# Mutations in a nanobody designed against CbpM

The starting design was a 124-residue nanobody (VHH) directed at the chaperone modulatory protein CbpM from Betaproteobacteria.

Target sequence: MSEHEIKTQFTLEELARLCAVEQEWVVHHVEEGLLIAAAGEPRFTVTTLVRARRIRQIERDYDAVPELAALVADLLEELDARRSHSR

Starting nanobody: QVQLVESGGGSVQAGGSLRLSCAASGSISGFITLAWFRQAPGKGREGVAVIRQLTGEEDAVKGRFTISQDNAKNTLYLQMNSLKPEDTAMYYCAARGSGGSILGRRRRAGSYYWGQGTQVTVSS

A model of the two together, with the target as the first chain:
């Protein structure tokens, strides 16, 4: 039985750990407008975790600059949204 | 859309102090960067002090300057002590938000909202 509760919000430290990145990677991506941080703590949601992992993977797999990886993430999110509205 | 309005500028003798205020029309706790910039005649606009809200870092270019915020009043402050004539400039409040979907038109975290500025003049 896992003792993990279902988490919907994450601190900076938790998000960085779950993405296997340094905290500064996350800070940089938020400050460049590639990730979203909420006004209060914990600042990050599951949606941001999924997006951060996508950006990180695209950066690694394709040697993409962060802006390009984020554009791809935007497009994937748009495709996901369209599929959610289809039967 | 947030409007920023600076106040507290004016003329002061060298060695004096001023406290600049920046009132925001909305919540400042949601921005990821809060900053003061200045621009002297004939020079570019330069950063003076910053709060990086994700890390809690507060930093100022001069040890004589201190940046602070009051979230309840939606106000950013710049305390300037031991002023020198070279501190004479127009001072601007600035804020930068989180959020930036490329498909959502533009990256708001990459752009500052700017105030109109308040003049600080330090005489010898």
């Amino acid at each position: 039985m896992s003792e993990h509760e279902i988490k919907t919000q994450f601190t900076l430290e938790e998000l960085a750990r779950l993405c296997a990145v340094e905290q500064e990677w996350v800070v940089h991506h938020v400050e460049e407008g590639l990730l979203i941080a909420a006004a209060g703590e914990p600042r990050f949601t599951v949606t941001t975790l999924v997006r951060a992992r996508r950006i990180r993977q695209i950066e690694r797999d394709y040697d993409a600059v962060p802006e390009l990886a984020a554009l791809v993430a935007d497009l994937l999110e748009e495709l996901d949204a369209r599929r959610s509205h289809s039967r | 859309q947030v409007q920023l309005v600076e106040s507290g500028g004016g003329s002061v003798q060298a060695g004096g102090s001023l406290r600049l205020s920046c009132a925001a029309s909305g919540s400042i706790s949601g921005f990821i960067t809060l900053a003061w910039f200045r621009q002297a005649p004939g020079k570019g606009r330069e950063g003076v002090a910053v709060i990086r809200q994700l890390t809690g870092e507060e930093d100022a270019v001069k040890g004589r300057f201190t940046i602070s915020q009051d979230n309840a009043k939606n106000t950013l402050y710049l305390q300037m002590n031991s002023l020198k004539p070279e501190d004479t400039a127009m001072y601007y409040c600035a804020a930068r938000g989180s959020g930036g979907s490329i498909l959502g038109r533009r990256r708001r975290a990459g752009s500052y909202y700017w105030g109109q500025g308040t003049q600080v003049t330090v005489s010898s």

Binder I32 (CDR1), L54 and T55 (CDR2) covered a helical patch around target V27 and V30, while binder R52 formed salt bridges with target E24 and E31. In CDR3, S98 hydrogen-bonded to the backbone of target loop residue A37, and I102 and L103 lay against target L71 and D74.

All structures and effects described here were computed, and none was measured. Numbering is sequential along each chain, rather than by an antibody scheme. Mutations are in the binder, and each mutant was made from and compared with the running best.

## R52W + L103N

R52 had paired with target E24 and E31, and L103 had packed against target D74. The mutant was a much poorer predicted binder, with no reliable pose. Tryptophan cannot balance the acidic pair, which may explain the loss, although N103 could have contributed.

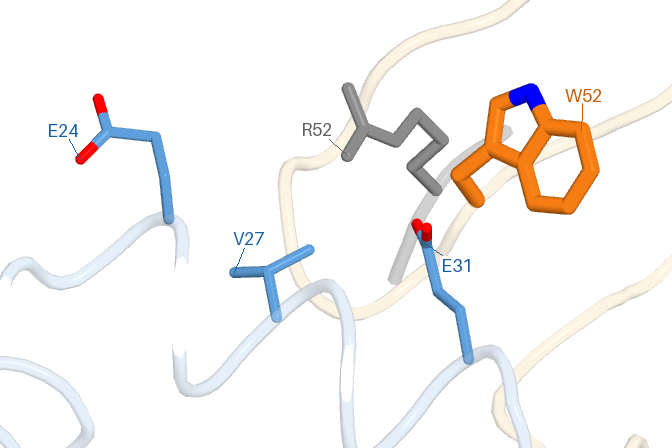
R52W near target E24, V27 and E31, with the old side chain gray, the new one orange and target residues blue. The close-ups each come from a single predicted structure, whose polar contacts are dashed; a bond that most other predictions lack is treated as absent in the text.

## G30L + G99P

G30 had grazed target A39, and G99 target G33, L35 and I36. Predicted affinity was far lower, and no dependable pose emerged. Glycine permits backbone angles that leucine and proline disfavor, so either loop may have been distorted.

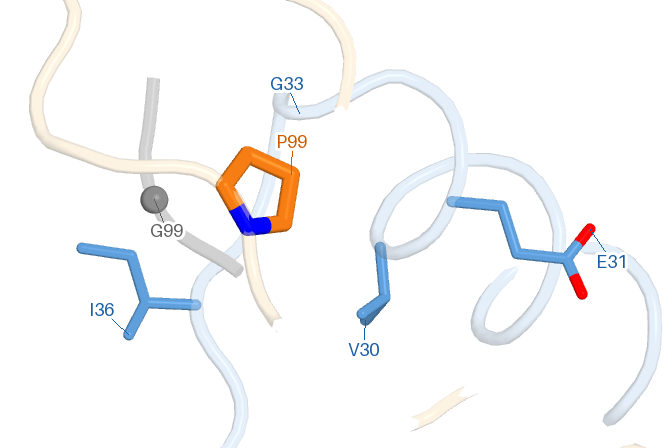
G99P beside target V30, E31, G33 and I36.

## L103M + R107Y

L103 had rested on target D74, while R107 only brushed target E32, G33, L34 and E67. The pair was predicted to be harmless but brought no gain, and was not kept. M103 packed against target L75 and made a backbone hydrogen bond to D74, perhaps offsetting the loss of S98's packing on target A37. Y107 had no stable contact.

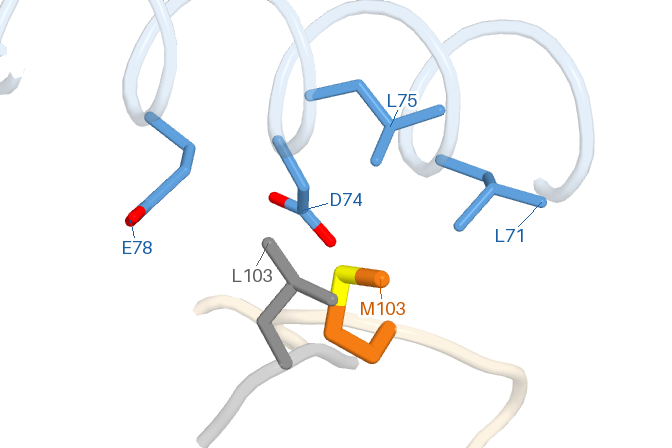
L103M among target L71, D74, L75 and E78.

## T55L + G100T

T55 had packed against target V27, and G100 had skimmed target G33. These mutations were expected to enhance affinity greatly, and the mutant became the running best. L55 stayed on V27, T100 lightly touched target G33 and I36, and L54 gained packing against target R43. Leucine plausibly covered the nonpolar valine better than threonine, though neither mutation was tested alone.

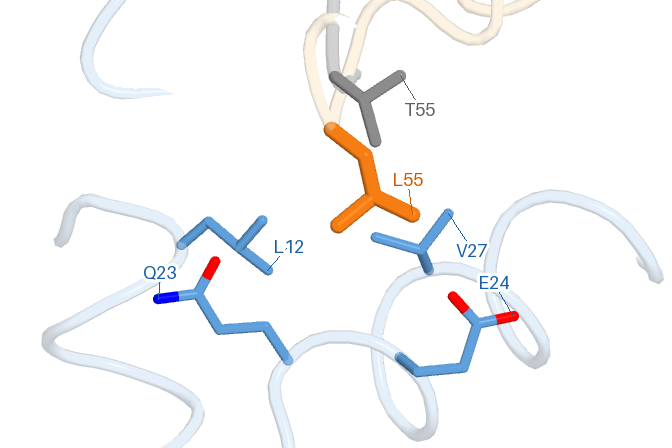
T55L beside target L12, Q23, E24 and V27.

## F31L + A109P

F31 had no steady target contact, and A109 had packed against target E32. Predicted affinity was lower, and the pair was dropped. L31 also made no contact and P109 stayed on E32, but binder R96 lost its hydrogen bond to the target E31 backbone, a possible cause.

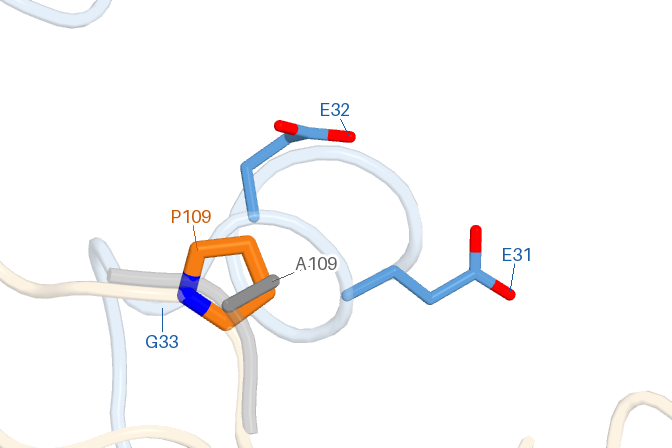
A109P next to target E31, E32 and G33.

## S29D + R108A

The S29 backbone had hydrogen-bonded to target R43, and R108 had grazed target E32 and G33. The combination was predicted to be very harmful. D29 merely brushed target A39 and R43 and A108 had no stable contact, although L103 gained a backbone bond to target D74. Losing the R43 bond, or positive charge near an acidic surface, may have been responsible.

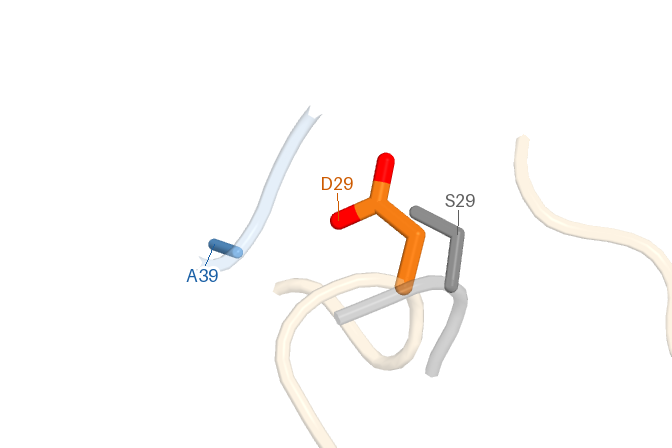
S29D near target A39.

## L54N + L55D

L54 had covered target V27, V30 and R43, and L55 had covered V27. The result was a far poorer predicted binder that could not be placed with confidence. Polar side chains probably suited the valines badly, and aspartate also brought negative charge near target E24.

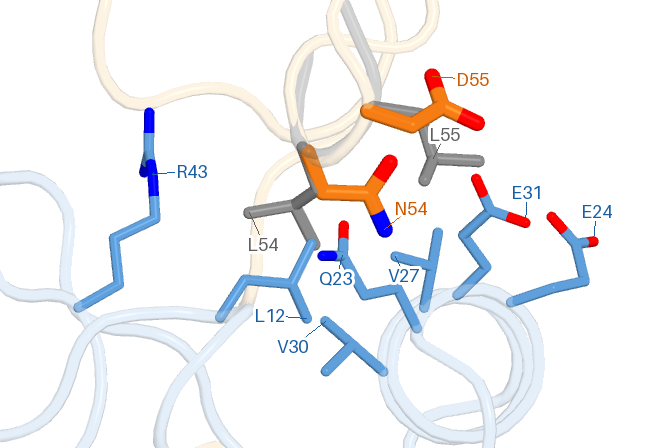
L54N + L55D laid onto the earlier pose, with target E24, V27, V30 and R43.

## L54W + S98W

L54 had lain on target V27, V30 and R43, and S98 had packed against target A37 and bonded to its backbone. Predicted affinity fell steeply. The pose shifted, with W54 extending to target A37, E41 and P42 and W98 lying on target V30 and G40. R96 and G99 gained polar contacts, but the S29 bond to target R43, I32's packing on target V30 and R52's bridge to target E31 disappeared. The large rings seemingly displaced the binder.

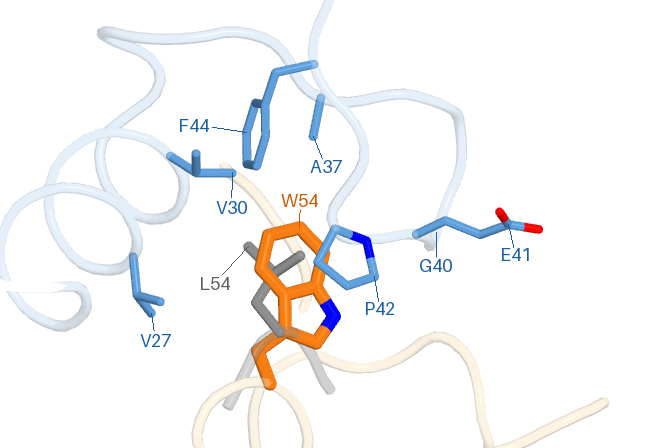
L54W among target V27, V30, A37, E41 and P42.

## Q53R + A109V

Q53 had lacked a steady contact, and A109 had sat against target E32. The pair was expected to reduce affinity sharply, and the pose became uncertain. The contacts offered no clear explanation.

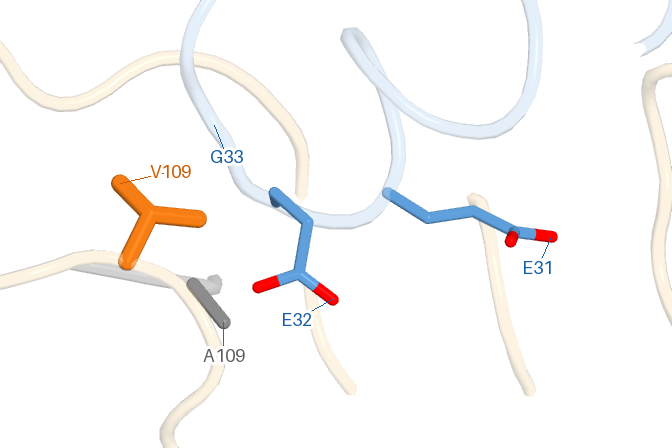
A109V beside target E31, E32 and G33.

## S101N + R107I

In the running best, S101 hydrogen-bonded to target D74. R107 formed a salt bridge with the same aspartate and packed against target L34 and E67, close to the like-charged target R51. The mutations were predicted to be highly harmful and left no reliable pose. Disturbing both partners of D74 may have loosened CDR3.

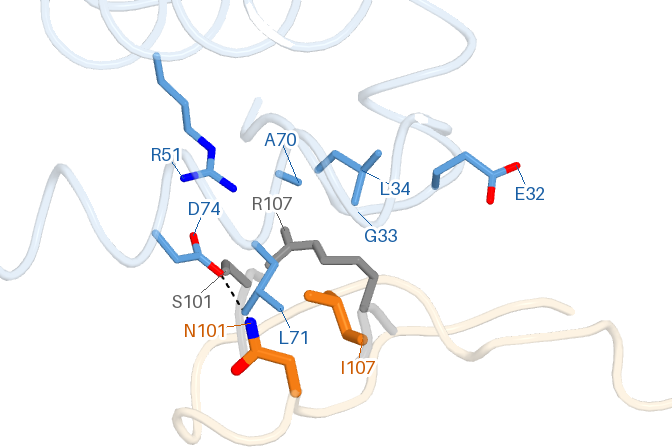
S101N + R107I near target L34, R51, L71 and D74.

## G30N + R107S

G30 had lightly touched target A39 and R43, while R107 had bridged to target D74. This mutant was a poorer predicted binder. N30 packed against A39, but S107 had no lasting contact, suggesting that the new packing did not repay the lost bridge.

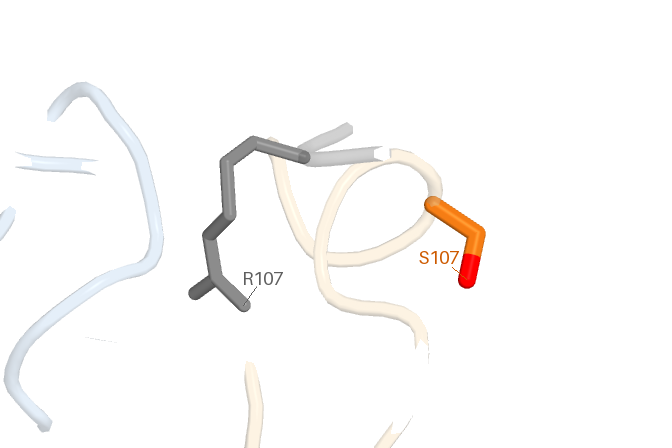
R107S with the old binder laid onto the new pose and no target residue close enough to draw.

## S29Q + S98Y

S29 had bonded through its backbone to target R43, and S98 to the backbone of target A37. Predicted affinity was much lower. Y98 spread over target A37, A38 and A39 and hydrogen-bonded to R43, while Q29 only grazed A39. Both original bonds vanished, as did R96's bond to target E31, so broader packing apparently did not replace them.

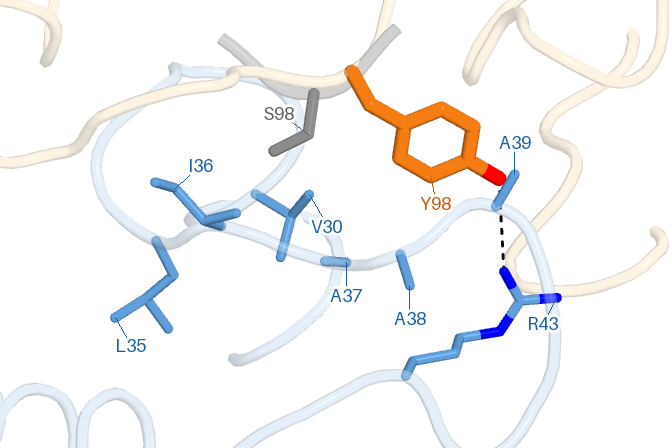
S98Y beside target A37, A38, A39 and R43.

## I32M + S98G

I32 had packed against target V30 and E31, and S98 had held target A37. A large reduction in affinity was expected. In a shifted pose, M32 kept only V30 and G98 had no stable contact. L54, R96 and L103 gained contacts, but the S29 and R96 hydrogen bonds were lost. Removing the serine hydroxyl may have freed the binder to slide.

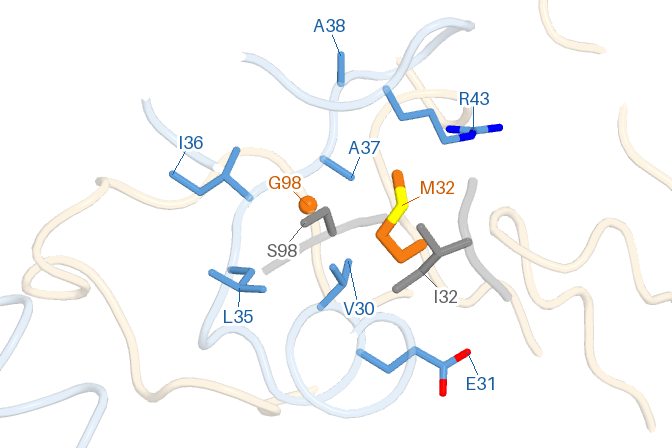
I32M + S98G with target V30, E31, I36 and A37.

## S98E + R107K

S98 had bonded to the target A37 backbone, and R107 had paired with target D74. The mutant was a much poorer predicted binder, without a trustworthy pose. Lysine preserved the charge but not arginine's shape, and glutamate may have been too long and too charged for the serine's site.

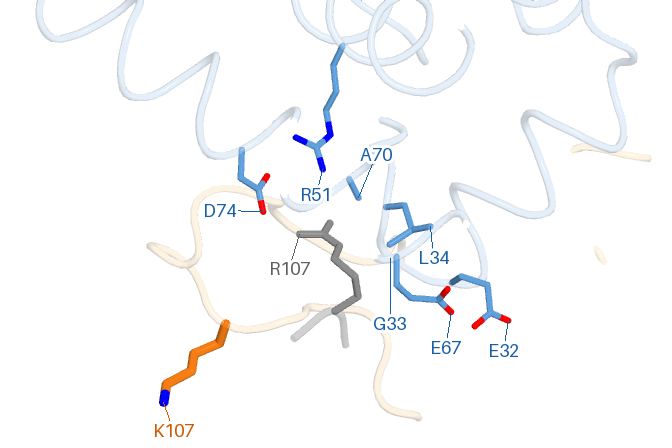
R107K laid onto the earlier pose, near target L34, R51, E67 and D74.

## F31L + Q53L

Neither F31 nor Q53 had touched the target steadily. The pair was predicted to be helpful and was carried into the running best. L53 still made no contact, but the L31 backbone now bonded to target R43, S29 switched from R43 to the target G40 backbone, and L54 reached target F44. The benefit probably came indirectly, through repositioned loops.

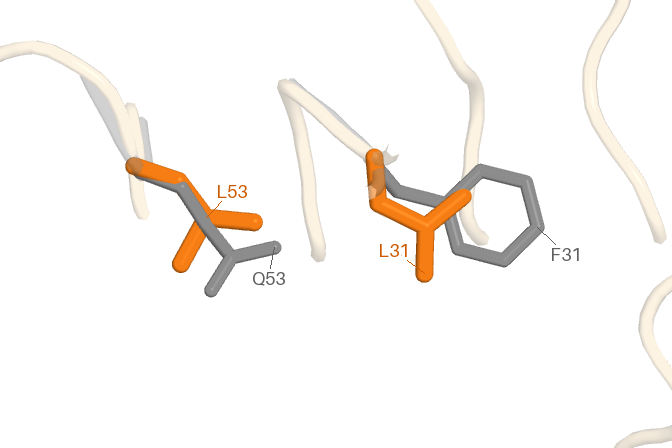
F31L + Q53L, with no target residue close enough to draw.

## L31S + R52Y

L31 had made a backbone bond to target R43, and R52 had bridged target E24 and E31. Predicted affinity dropped heavily, and no convincing pose was found. As with R52W, an aromatic residue had replaced the positive charge, a likely cause, though S31 may also have unsettled CDR1.

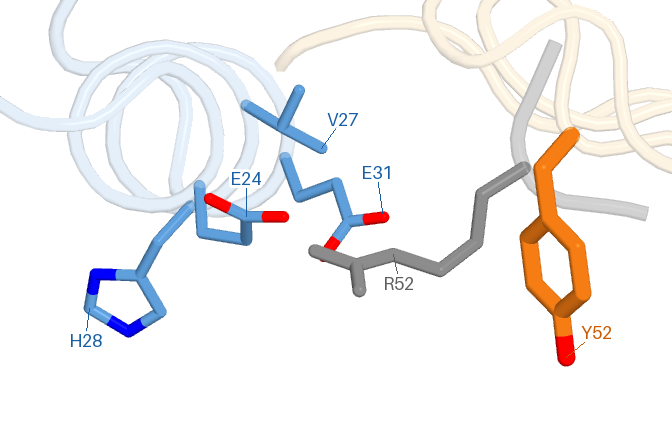
R52Y beside target E24, V27, H28 and E31.

## L55I + S98P

L55 had packed against target Q23 and V27, and S98 had bonded to target A37. These mutations were predicted to be severely harmful. I55 retained only V27, P98 barely reached target V30 and A37, and the CDR1 backbone bonds to target G40 and R43 were lost. Proline cannot donate a hydrogen bond, and its rigidity may have disturbed the neighboring loop.

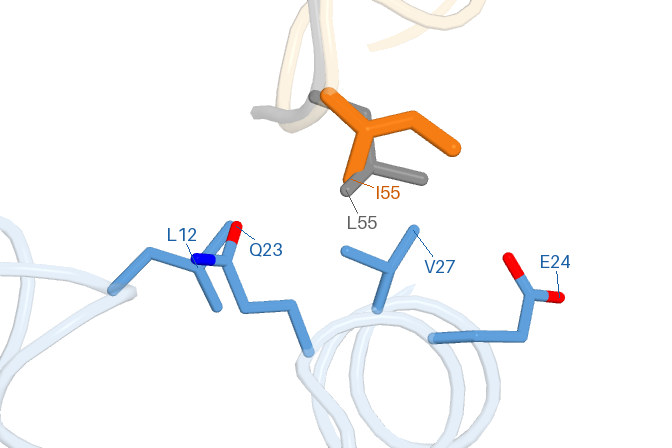
L55I near target L12, Q23, E24 and V27.

## S29D + A109P

S29 had bonded backbone to backbone with target G40, and A109 had grazed target E31, E32 and G33. Predicted affinity was higher, and both mutations were kept. D29 preserved the G40 bond and added packing on target A39 and G40, while P109 packed against target E32. Each had appeared in a poorer mutant, so their effects probably depended on the accompanying mutations or the rearranged CDR1.

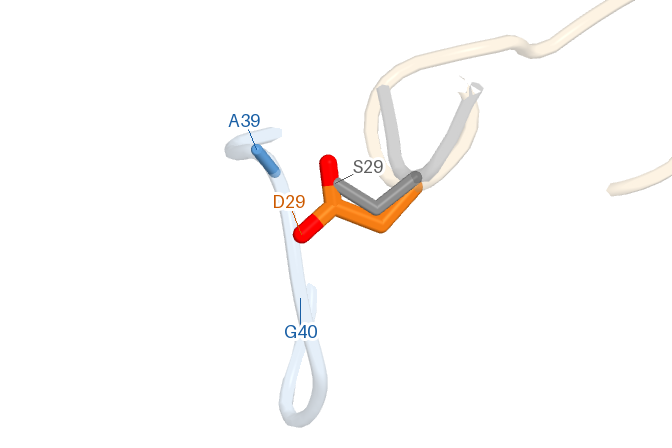
S29D beside target A39 and G40.

## The overall best design

The best design carried S29D + F31L + Q53L + T55L + G100T + A109P. It was a far better predicted binder than the start, with a confidently modelled interface.

Final nanobody: QVQLVESGGGSVQAGGSLRLSCAASGSIDGLITLAWFRQAPGKGREGVAVIRLLLGEEDAVKGRFTISQDNAKNTLYLQMNSLKPEDTAMYYCAARGSGTSILGRRRRPGSYYWGQGTQVTVSS

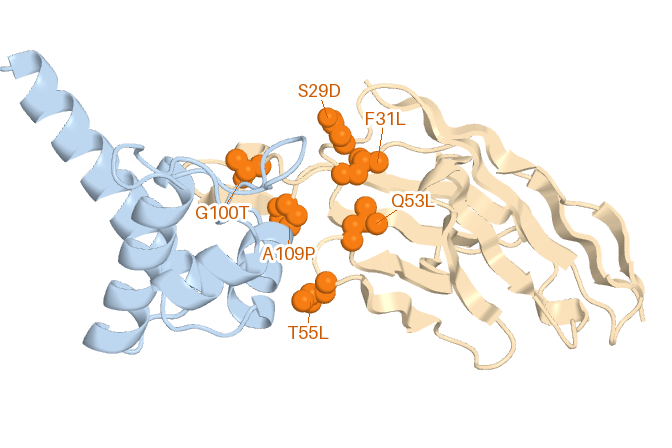
The final complex, with the target pale blue, the binder pale orange and side chains that differ from the start as orange spheres.

## What CbpM wants from a binder

The predictions favored aliphatic side chains over target V27 and V30, supplied by binder I32, L54 and L55. They also favored arginine facing the target's acidic residues: R52 at E24 and E31, and R107 at D74 once that bridge had formed. Binder R105 additionally paired with target E78, and R96 bonded to the target E31 backbone.

The target loop was held largely through hydrogen bonds, from the backbone of binder residues 29–31 to target G40 and R43, and from the small, polar S98 to target A37. Every mutant that replaced S98 was a much poorer predicted binder.

The predictions argued against aromatics at binder position 52, polar residues at 54 and 55, tryptophan at 54 and proline at 99. Because all mutations came in pairs, these preferences remain inferences.